# Fitting a helical minibinder to ATPase P

How can a binder cover exposed hydrophobic side chains while satisfying the polar backbone beside them? This site on ATPase P from Desulfonauticus posed that problem. It combined leucine and phenylalanine on a helix, leucine and valines on strands, and loops bearing a lysine and several hydrogen-bonding groups. All structures and effects described here were computed, and none came from a binding experiment.

Target sequence, possibly a single domain of the protein: MLVLDIPGREKLVLEHLITDYNGTIALDGKVIPGVIDLFKILSKDLKIHIITADTHNNVSSQFKGLDFTIHIIDKKNQDLEKLKYIEKIGREKCVCFGNGANDCLMLEKSALGIAVLQKEGLCSSLLFTSKIVVSNILDGLELLLNPLRLVATLRI

Starting minibinder, 66 residues: SEERIKRILAQLESFLRDARRAIRRLEASGGSSESSREALADYRREERSILRLIREVERRLRKLAQ

Co-folded model of the target and the binder:
Amino acid sequence: MLVLDIPGREKLVLEHLITDYNGTIALDGKVIPGVIDLFKILSKDLKIHIITADTHNNVSSQFKGLDFTIHIIDKKNQDLEKLKYIEKIGREKCVCFGNGANDCLMLEKSALGIAVLQKEGLCSSLLFTSKIVVSNILDGLELLLNPLRLVATLRI
Amino acid sequence: SEERIKRILAQLESFLRDARRAIRRLEASGGSSESSREALADYRREERSILRLIREVERRLRKLAQ
């Protein structure tokens, strides 16, 4: 687990990392270089969950042999499906990453929502439903490896 | 809240400065290789995306000031 004691905020005890696939950790269907290496480090403290509506892609092949959960959701009502997933796990234990409009509910309702600005863009609603905005996924994942930096960003 | 929106704006402005710094470095190096041209195009797309988001946040700040 990852424990964050943030002055002026409730203490966070994180057990799960939840992320969308396309647009968040992947570009053009391929995982962004460096993401898997950071996931391996983070998986010592967090269970890694990748949420996708894609049923025919090689998503699982890119994570072959790695202890990561791939959760496939319906293409319809993806925002609600993502919310249902983190509620089932315990949303207060989840750090969530996203970039699209269908990530708004998940990021807002999680313990720590991190919006990822990709070169293709970020749904502007996420600026207001997340707690942190990062310019790329690697910076976002590295914040979790450097808790003092994260605390400095979130302190009131 | 207004304070949170101001913090979001400041963060976007920081991202904009970083993207512009990268653009200046690539332009100064004479970036003639294919990889340099691709990196420059990527940073210019990022710059445009950040500017769009800044305008959206500024609109929300103006609404709160009314």

On the binder's first helix, I5, I8 and L12 covered the target's L127 and F128, while F15 lay against target V133, V134 and S135. On the second helix, D42 formed a salt bridge with target K119, I50 met target L117, and L53 and R60 reached the target's helix. Each mutant was made from the running best, initially this design, and compared with it. All substitutions were in the binder.

## E46I and R60L

Together, E46I and R60L were predicted to weaken binding. On the second helix, E46 had grazed target K119 and S135, and R60 had rested on target F128. The mutant could not be placed reliably, so neither new hydrophobic side chain could be singled out.

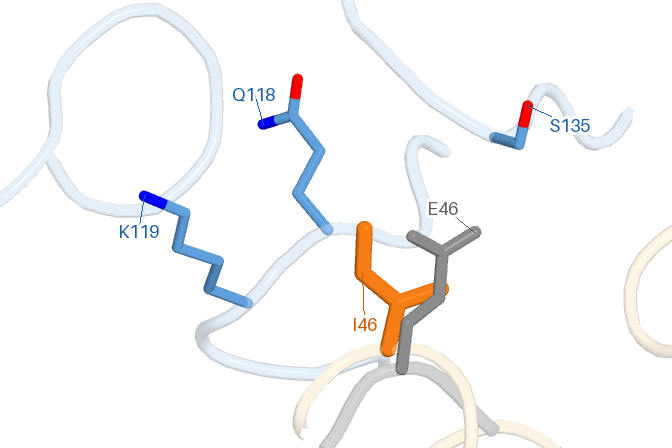
E46I near target Q118, K119 and S135, with the old side chain gray, the new one orange and target residues blue. Throughout, dashed lines are the polar contacts of just the one model drawn; the discussion ignores those that don't recur across predictions.

## L53V

The L53V mutant was predicted to bind worse. Leucine had contacted target L122, S124 and L127. Valine is shorter and may have reached too little of that patch in this background, although no dependable pose was available to confirm it.

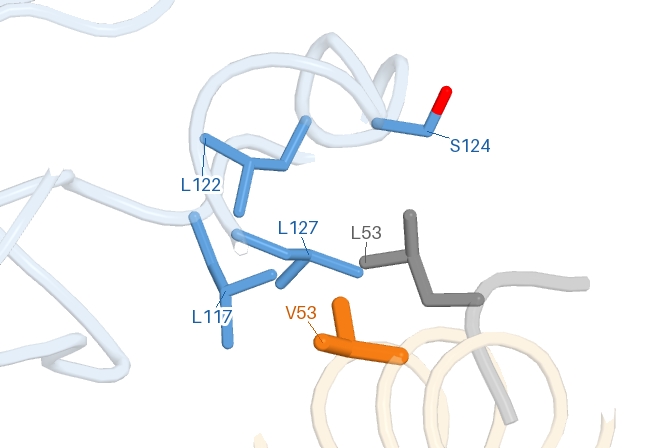
L53V beside target L117, L122, S124 and L127.

## R4K and Q11T

Combining R4K and Q11T left predicted binding about the same, and the starting design stayed. On the first helix, R4 had hydrogen-bonded to the backbone of target F128 and S130, whereas lysine kept only the bond to F128. T11 gave up glutamine's packing and backbone hydrogen bond at target V133. These contacts appeared dispensable here.

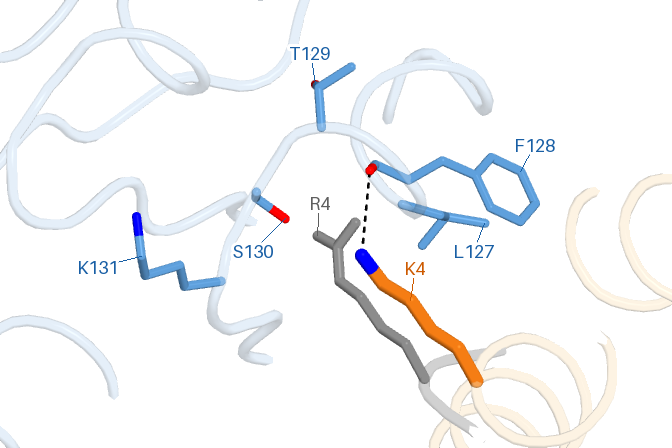
R4K with target F128, S130 and neighboring residues.

## I5T and Q11T

I5T with Q11T was predicted to strengthen binding, and this mutant became the running best. Threonine, branched like isoleucine, preserved the packing of position 5 against target F128, while T11 only brushed target V133. The contacts did not explain the gain.

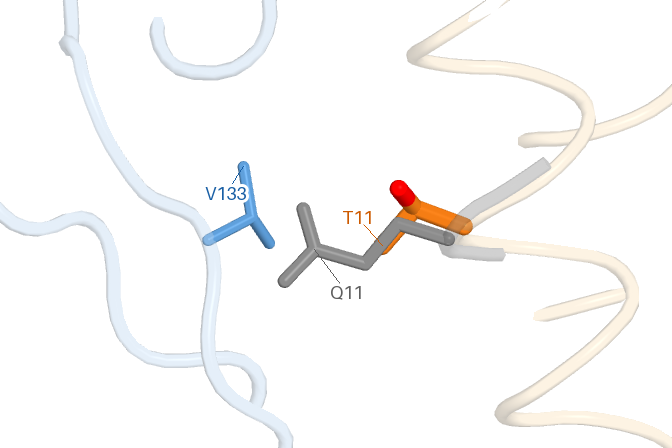
Q11T next to target V133.

## E46H and S49A

Predicted binding improved with E46H and S49A, and both were carried forward. E46 had lain against target K119, sharing a backbone-to-backbone hydrogen bond. Histidine instead bonded to the backbone of target L117 and S135 and packed against K119 and S135.

A49 lost serine's hydrogen bond to the target's E120 backbone and lightly touched target L117 and G121, while binder L53 gained contact with L117. A ring bridging two target segments plausibly helped, as might alanine's preference for helices, but the effects were not separated.

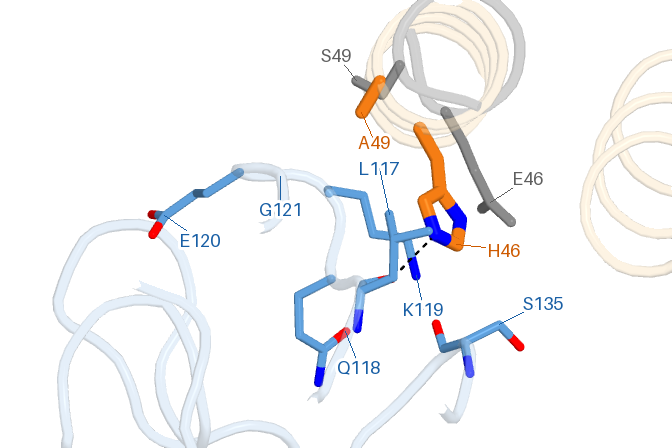
E46H and S49A beside target L117 through G121 and S135.

## V57W and R60Y

The pair V57W and R60Y was predicted to weaken binding greatly. Late in the second helix, V57 had skimmed target L127 and F128, and R60 had leaned on F128. No reliable complex emerged. Two aromatic rings may have been too bulky beside the target's helix.

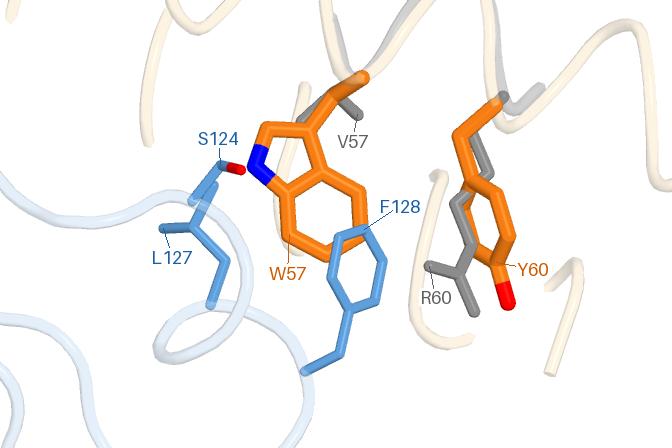
V57W and R60Y laid onto the earlier design's pose, near target S124, L127 and F128.

## L53I and R60I

With L53I and R60I, the binder was predicted to bind far worse. L53 had spanned target L117, L122, S124 and L127, with R60 on nearby target F128. Isoleucine branches close to the backbone and may have fitted one site poorly, but the lack of a credible pose left this unresolved.

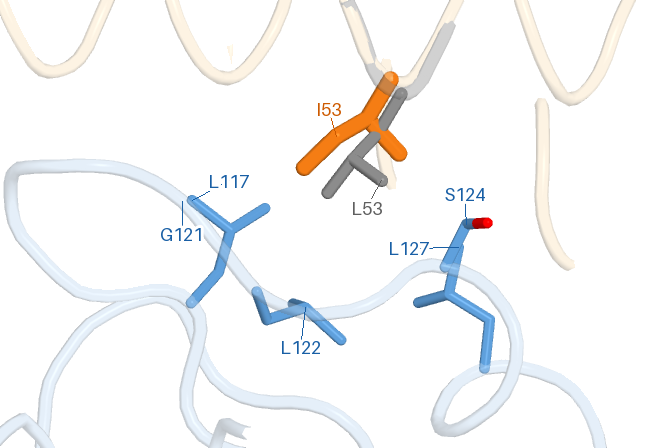
L53I among target L117, L122, S124 and L127.

## T11Q and H46Q

T11Q and H46Q together weakened predicted binding. Q11 regained its hydrogen bond to the backbone of target V133. Q46 bonded to the backbone of target K119 and S135, but lacked histidine's packing and its bond to target L117. This suggested a role for the ring, though the reversal at position 11 could also have contributed.

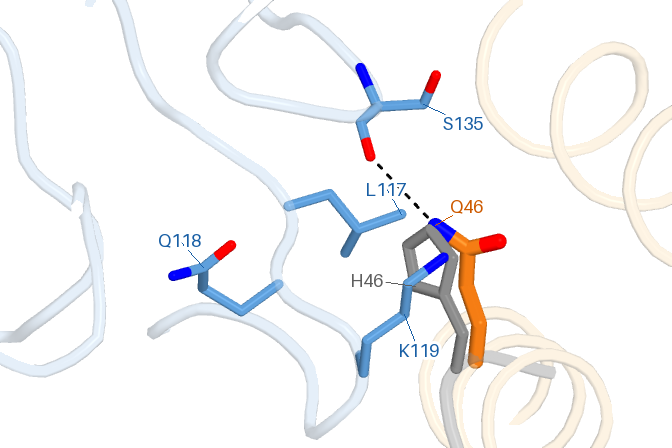
H46Q with target L117, Q118, K119 and S135.

## A49T and L53D

Much weaker binding was predicted for A49T with L53D, and the mutant's placement was uncertain. A49 had sat at the edge of target L117 and G121, while L53 had covered the target's leucine-rich patch. Burying aspartate there would carry a desolvation cost, a likely explanation that did not exclude an effect of threonine.

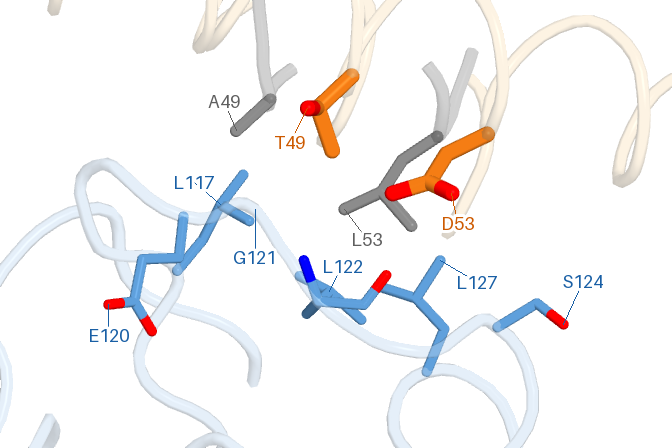
L53D and A49T facing target L117, G121, L122 and L127.

## A41R and L53G

The mutant carrying A41R and L53G was predicted to bind far worse. Position 41 made no lasting target contact with either side chain. G53 retained only a faint touch on target L127, and binder I50 lost target L117. A salt bridge from D42 to target K119 and packing of E56 against target S124 appeared, but did not compensate. Glycine probably left a gap and may have loosened the helix.

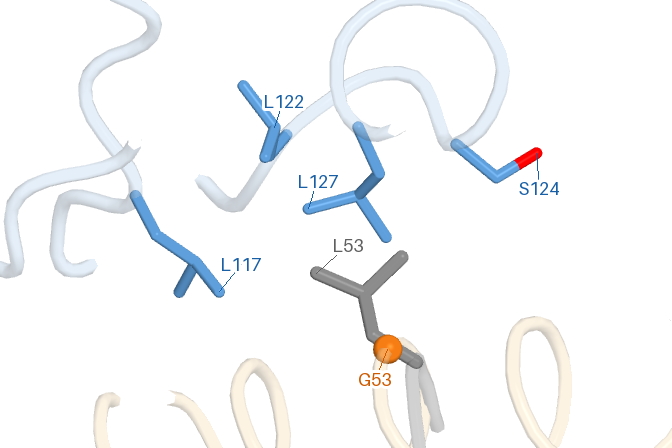
L53G opposite target L117, L122, S124 and L127.

## D42N and R45K

D42N plus R45K was predicted to weaken binding sharply. Both original residues had packed against target K119 from the second helix, and R45 had formed a salt bridge with target D28. Removing a negative charge near K119 may have hurt, but without a trustworthy pose the cause remained open. Even conservative substitutions could be costly in combination.

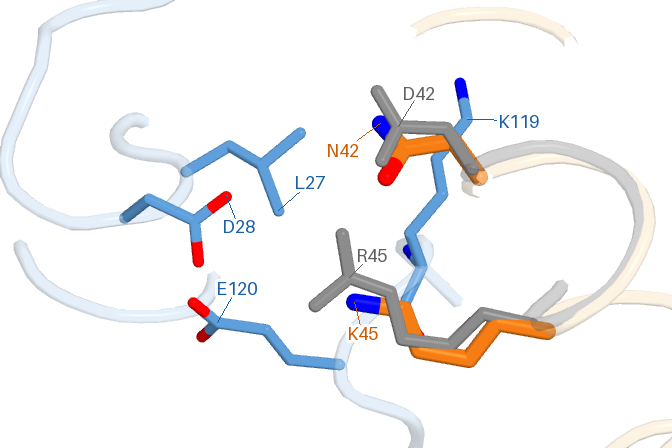
R45K and D42N laid onto the earlier design's pose, near target D28 and K119.

## L53V

This time L53V was predicted to strengthen binding, and it joined the running best. Valine kept target L117 but gave up leucine's packing against target L122, S124 and L127. Meanwhile, binder D42 gained a salt bridge to target K119 and A49 packed against that lysine, although R45 also brought a like charge close to it.

The smaller side chain may have let the second helix settle differently. The same substitution had been unfavorable before I5T, Q11T, E46H and S49A were present, so its effect depended on the surrounding sequence.

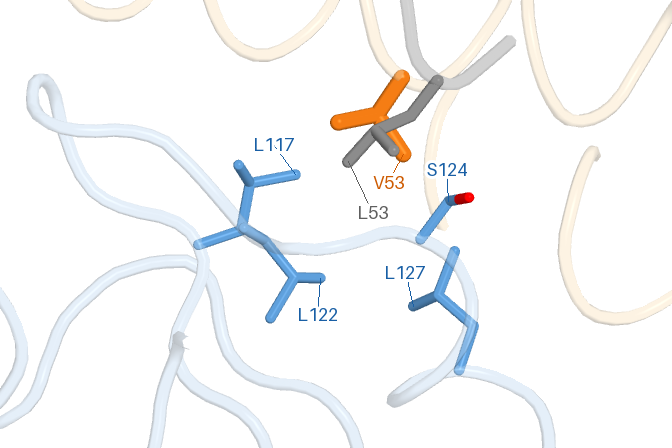
L53V with target L117, L122, S124 and L127.

## T5Y and R60Y

Predicted binding fell steeply with T5Y and R60Y. T5 and R60 had contacted target F128 from different helices, and the mutant found no convincing pose. Two tyrosines may have crowded the phenylalanine instead of stacking with it.

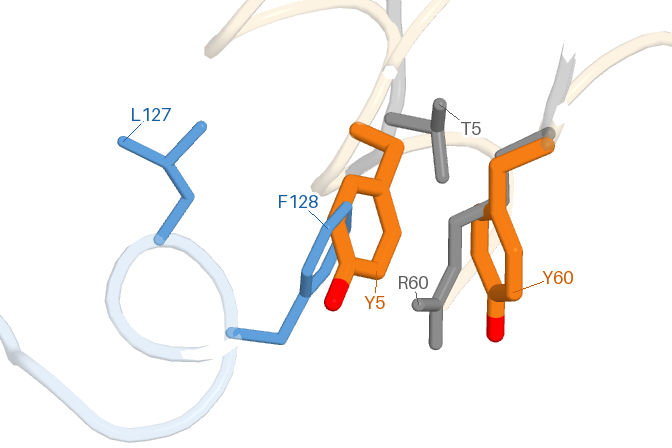
T5Y and R60Y laid onto the earlier design's pose, beside target L127 and F128.

## L12W and A49Y

L12W combined with A49Y was predicted to bind much worse. L12 had only grazed target L117 and L127, and A49 had fitted against target K119. Either large ring could have held the binder away, though the complex was too uncertain to show this.

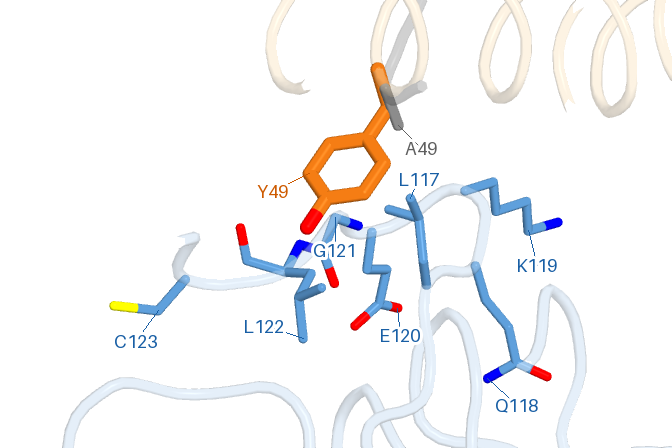
A49Y laid onto the earlier design's pose, alongside target L117 through C123.

## R45D and A49Y

A large loss of predicted binding followed R45D and A49Y, again without a reliable pose. Aspartate put a negative charge where arginine had paired with target D28, and tyrosine added bulk beside target K119. Repulsion and crowding were both plausible.

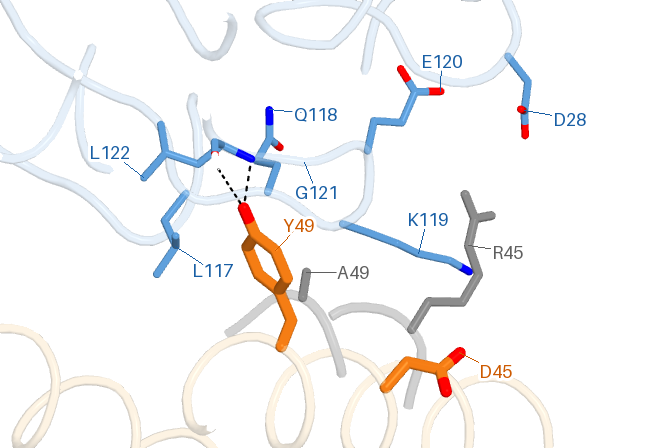
A49Y and R45D near target D28, K119 and E120.

## L12F

L12F alone was predicted to weaken binding severely. Leucine's light contact with target L117 and L127 gave way to a complex that could not be modelled with confidence. The rigid ring may have disturbed the interface or the binder's own core, since sparse contact need not mean spare room.

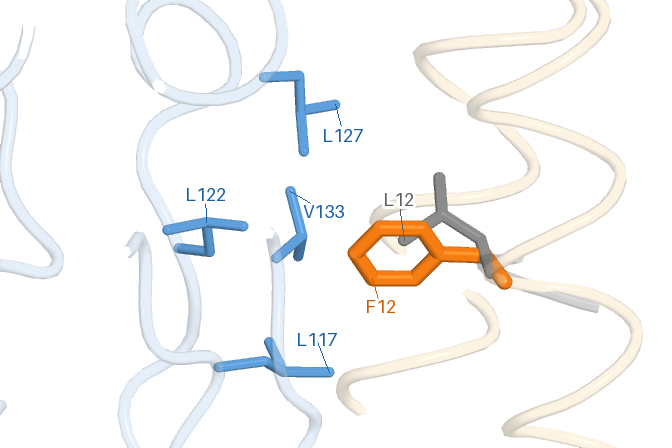
L12F laid onto the earlier design's pose, near target L117, L122, L127 and V133.

## R45Q and E56D

The R45Q and E56D mutant was predicted to bind better and became the running best. Q45 lost the salt bridge to target D28, but removed a positive charge near target K119, kept packing against it and hydrogen-bonded to its backbone. D56 stayed against target S124 without glutamate's hydrogen bond. Relief of repulsion was one possible reason, but neither substitution was tested alone.

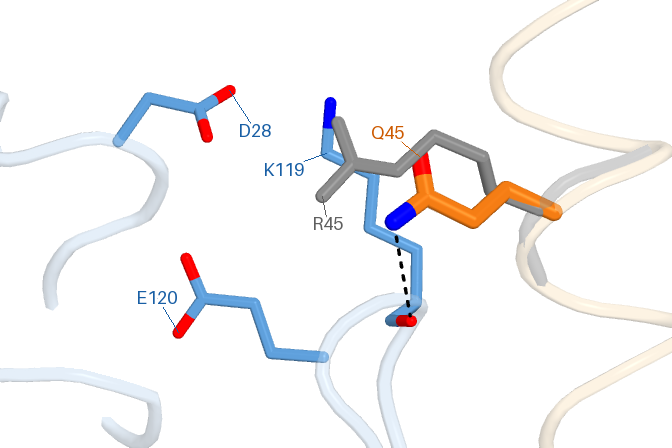
R45Q with target D28, K119 and E120.

## E13R and S29G

E13R and S29G made little difference to predicted binding and were not kept. Neither first-helix position engaged the target steadily, before or after. Binder L12 gained packing against target L127 without evident benefit.

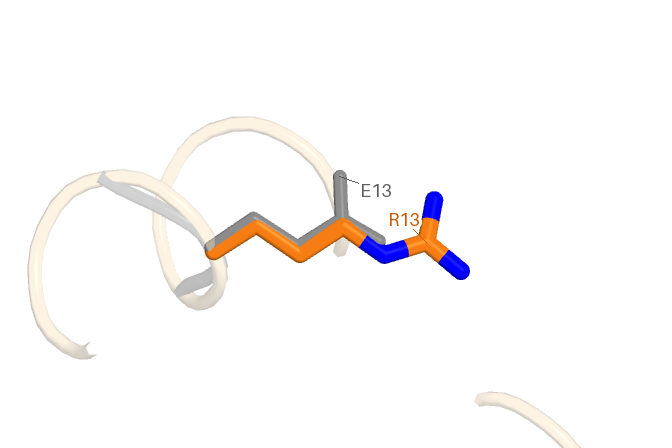
E13R, with no target residue close enough to be drawn.

## E34A and Q45R

Predicted binding was essentially unchanged by E34A and Q45R, so the running best stood. Position 34 remained out of steady contact. R45 recovered the salt bridge to target D28, and L12 gained contact with target L127, while target K119 lost its salt bridge to D42 and its packing with A49. These changes may have cancelled, which cautioned against crediting the earlier gain to Q45 alone.

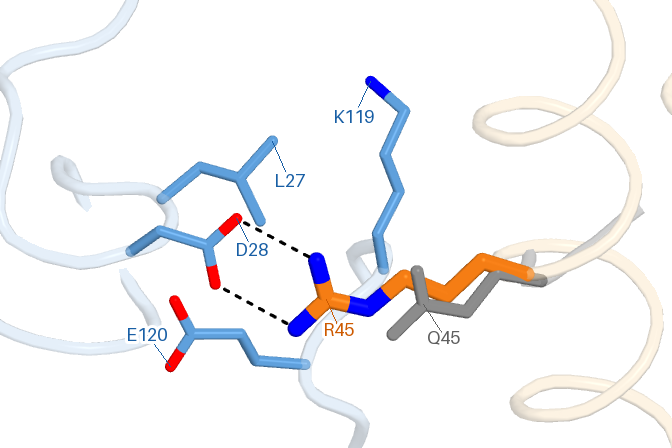
Q45R near target L27, D28, K119 and E120.

## The final design

The overall best carried I5T, Q11T, R45Q, E46H, S49A, L53V and E56D. It was predicted to bind far better than the starting design, with a confidently modelled interface.

Final sequence: SEERTKRILATLESFLRDARRAIRRLEASGGSSESSREALADYRQHERAILRVIRDVERRLRKLAQ

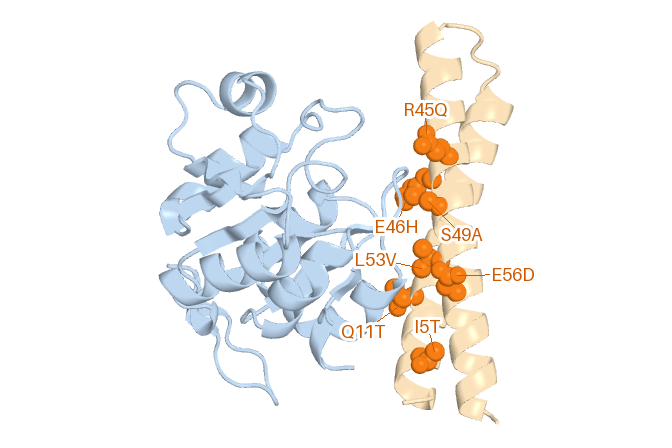
The final complex, with the target pale blue, the binder pale orange and side chains that differ from the start as orange spheres.

## What the predictions favored

The predictions favored moderately sized hydrophobic side chains over the target's leucines: I8 on target L127 and F128, I50 on target L117, and V53 on target L117 and, in the final model, L122. Position 53 suited leucine or valine, depending on the background. F15 covered target V133 through S135, while R4, T5 and R60 surrounded target F128. Binder positions 8, 15 and 50 were never varied, so their importance rested on contacts alone.

Around target K119, the favored arrangement was an acidic D42, glutamine or arginine at 45, a small A49, and H46 bonding to the backbone of target L117 and S135. Farther along, D56 rested against target S124.

The predictions disfavored aromatic bulk at binder position 12. They also went against tyrosine at 49, tryptophan at 57, aspartate or glycine at 53, D42N with R45K, and every replacement of R60, although these were seen only in paired substitutions. Overall, they favored a close fit and hydrogen bonds to the target's backbone over larger side chains.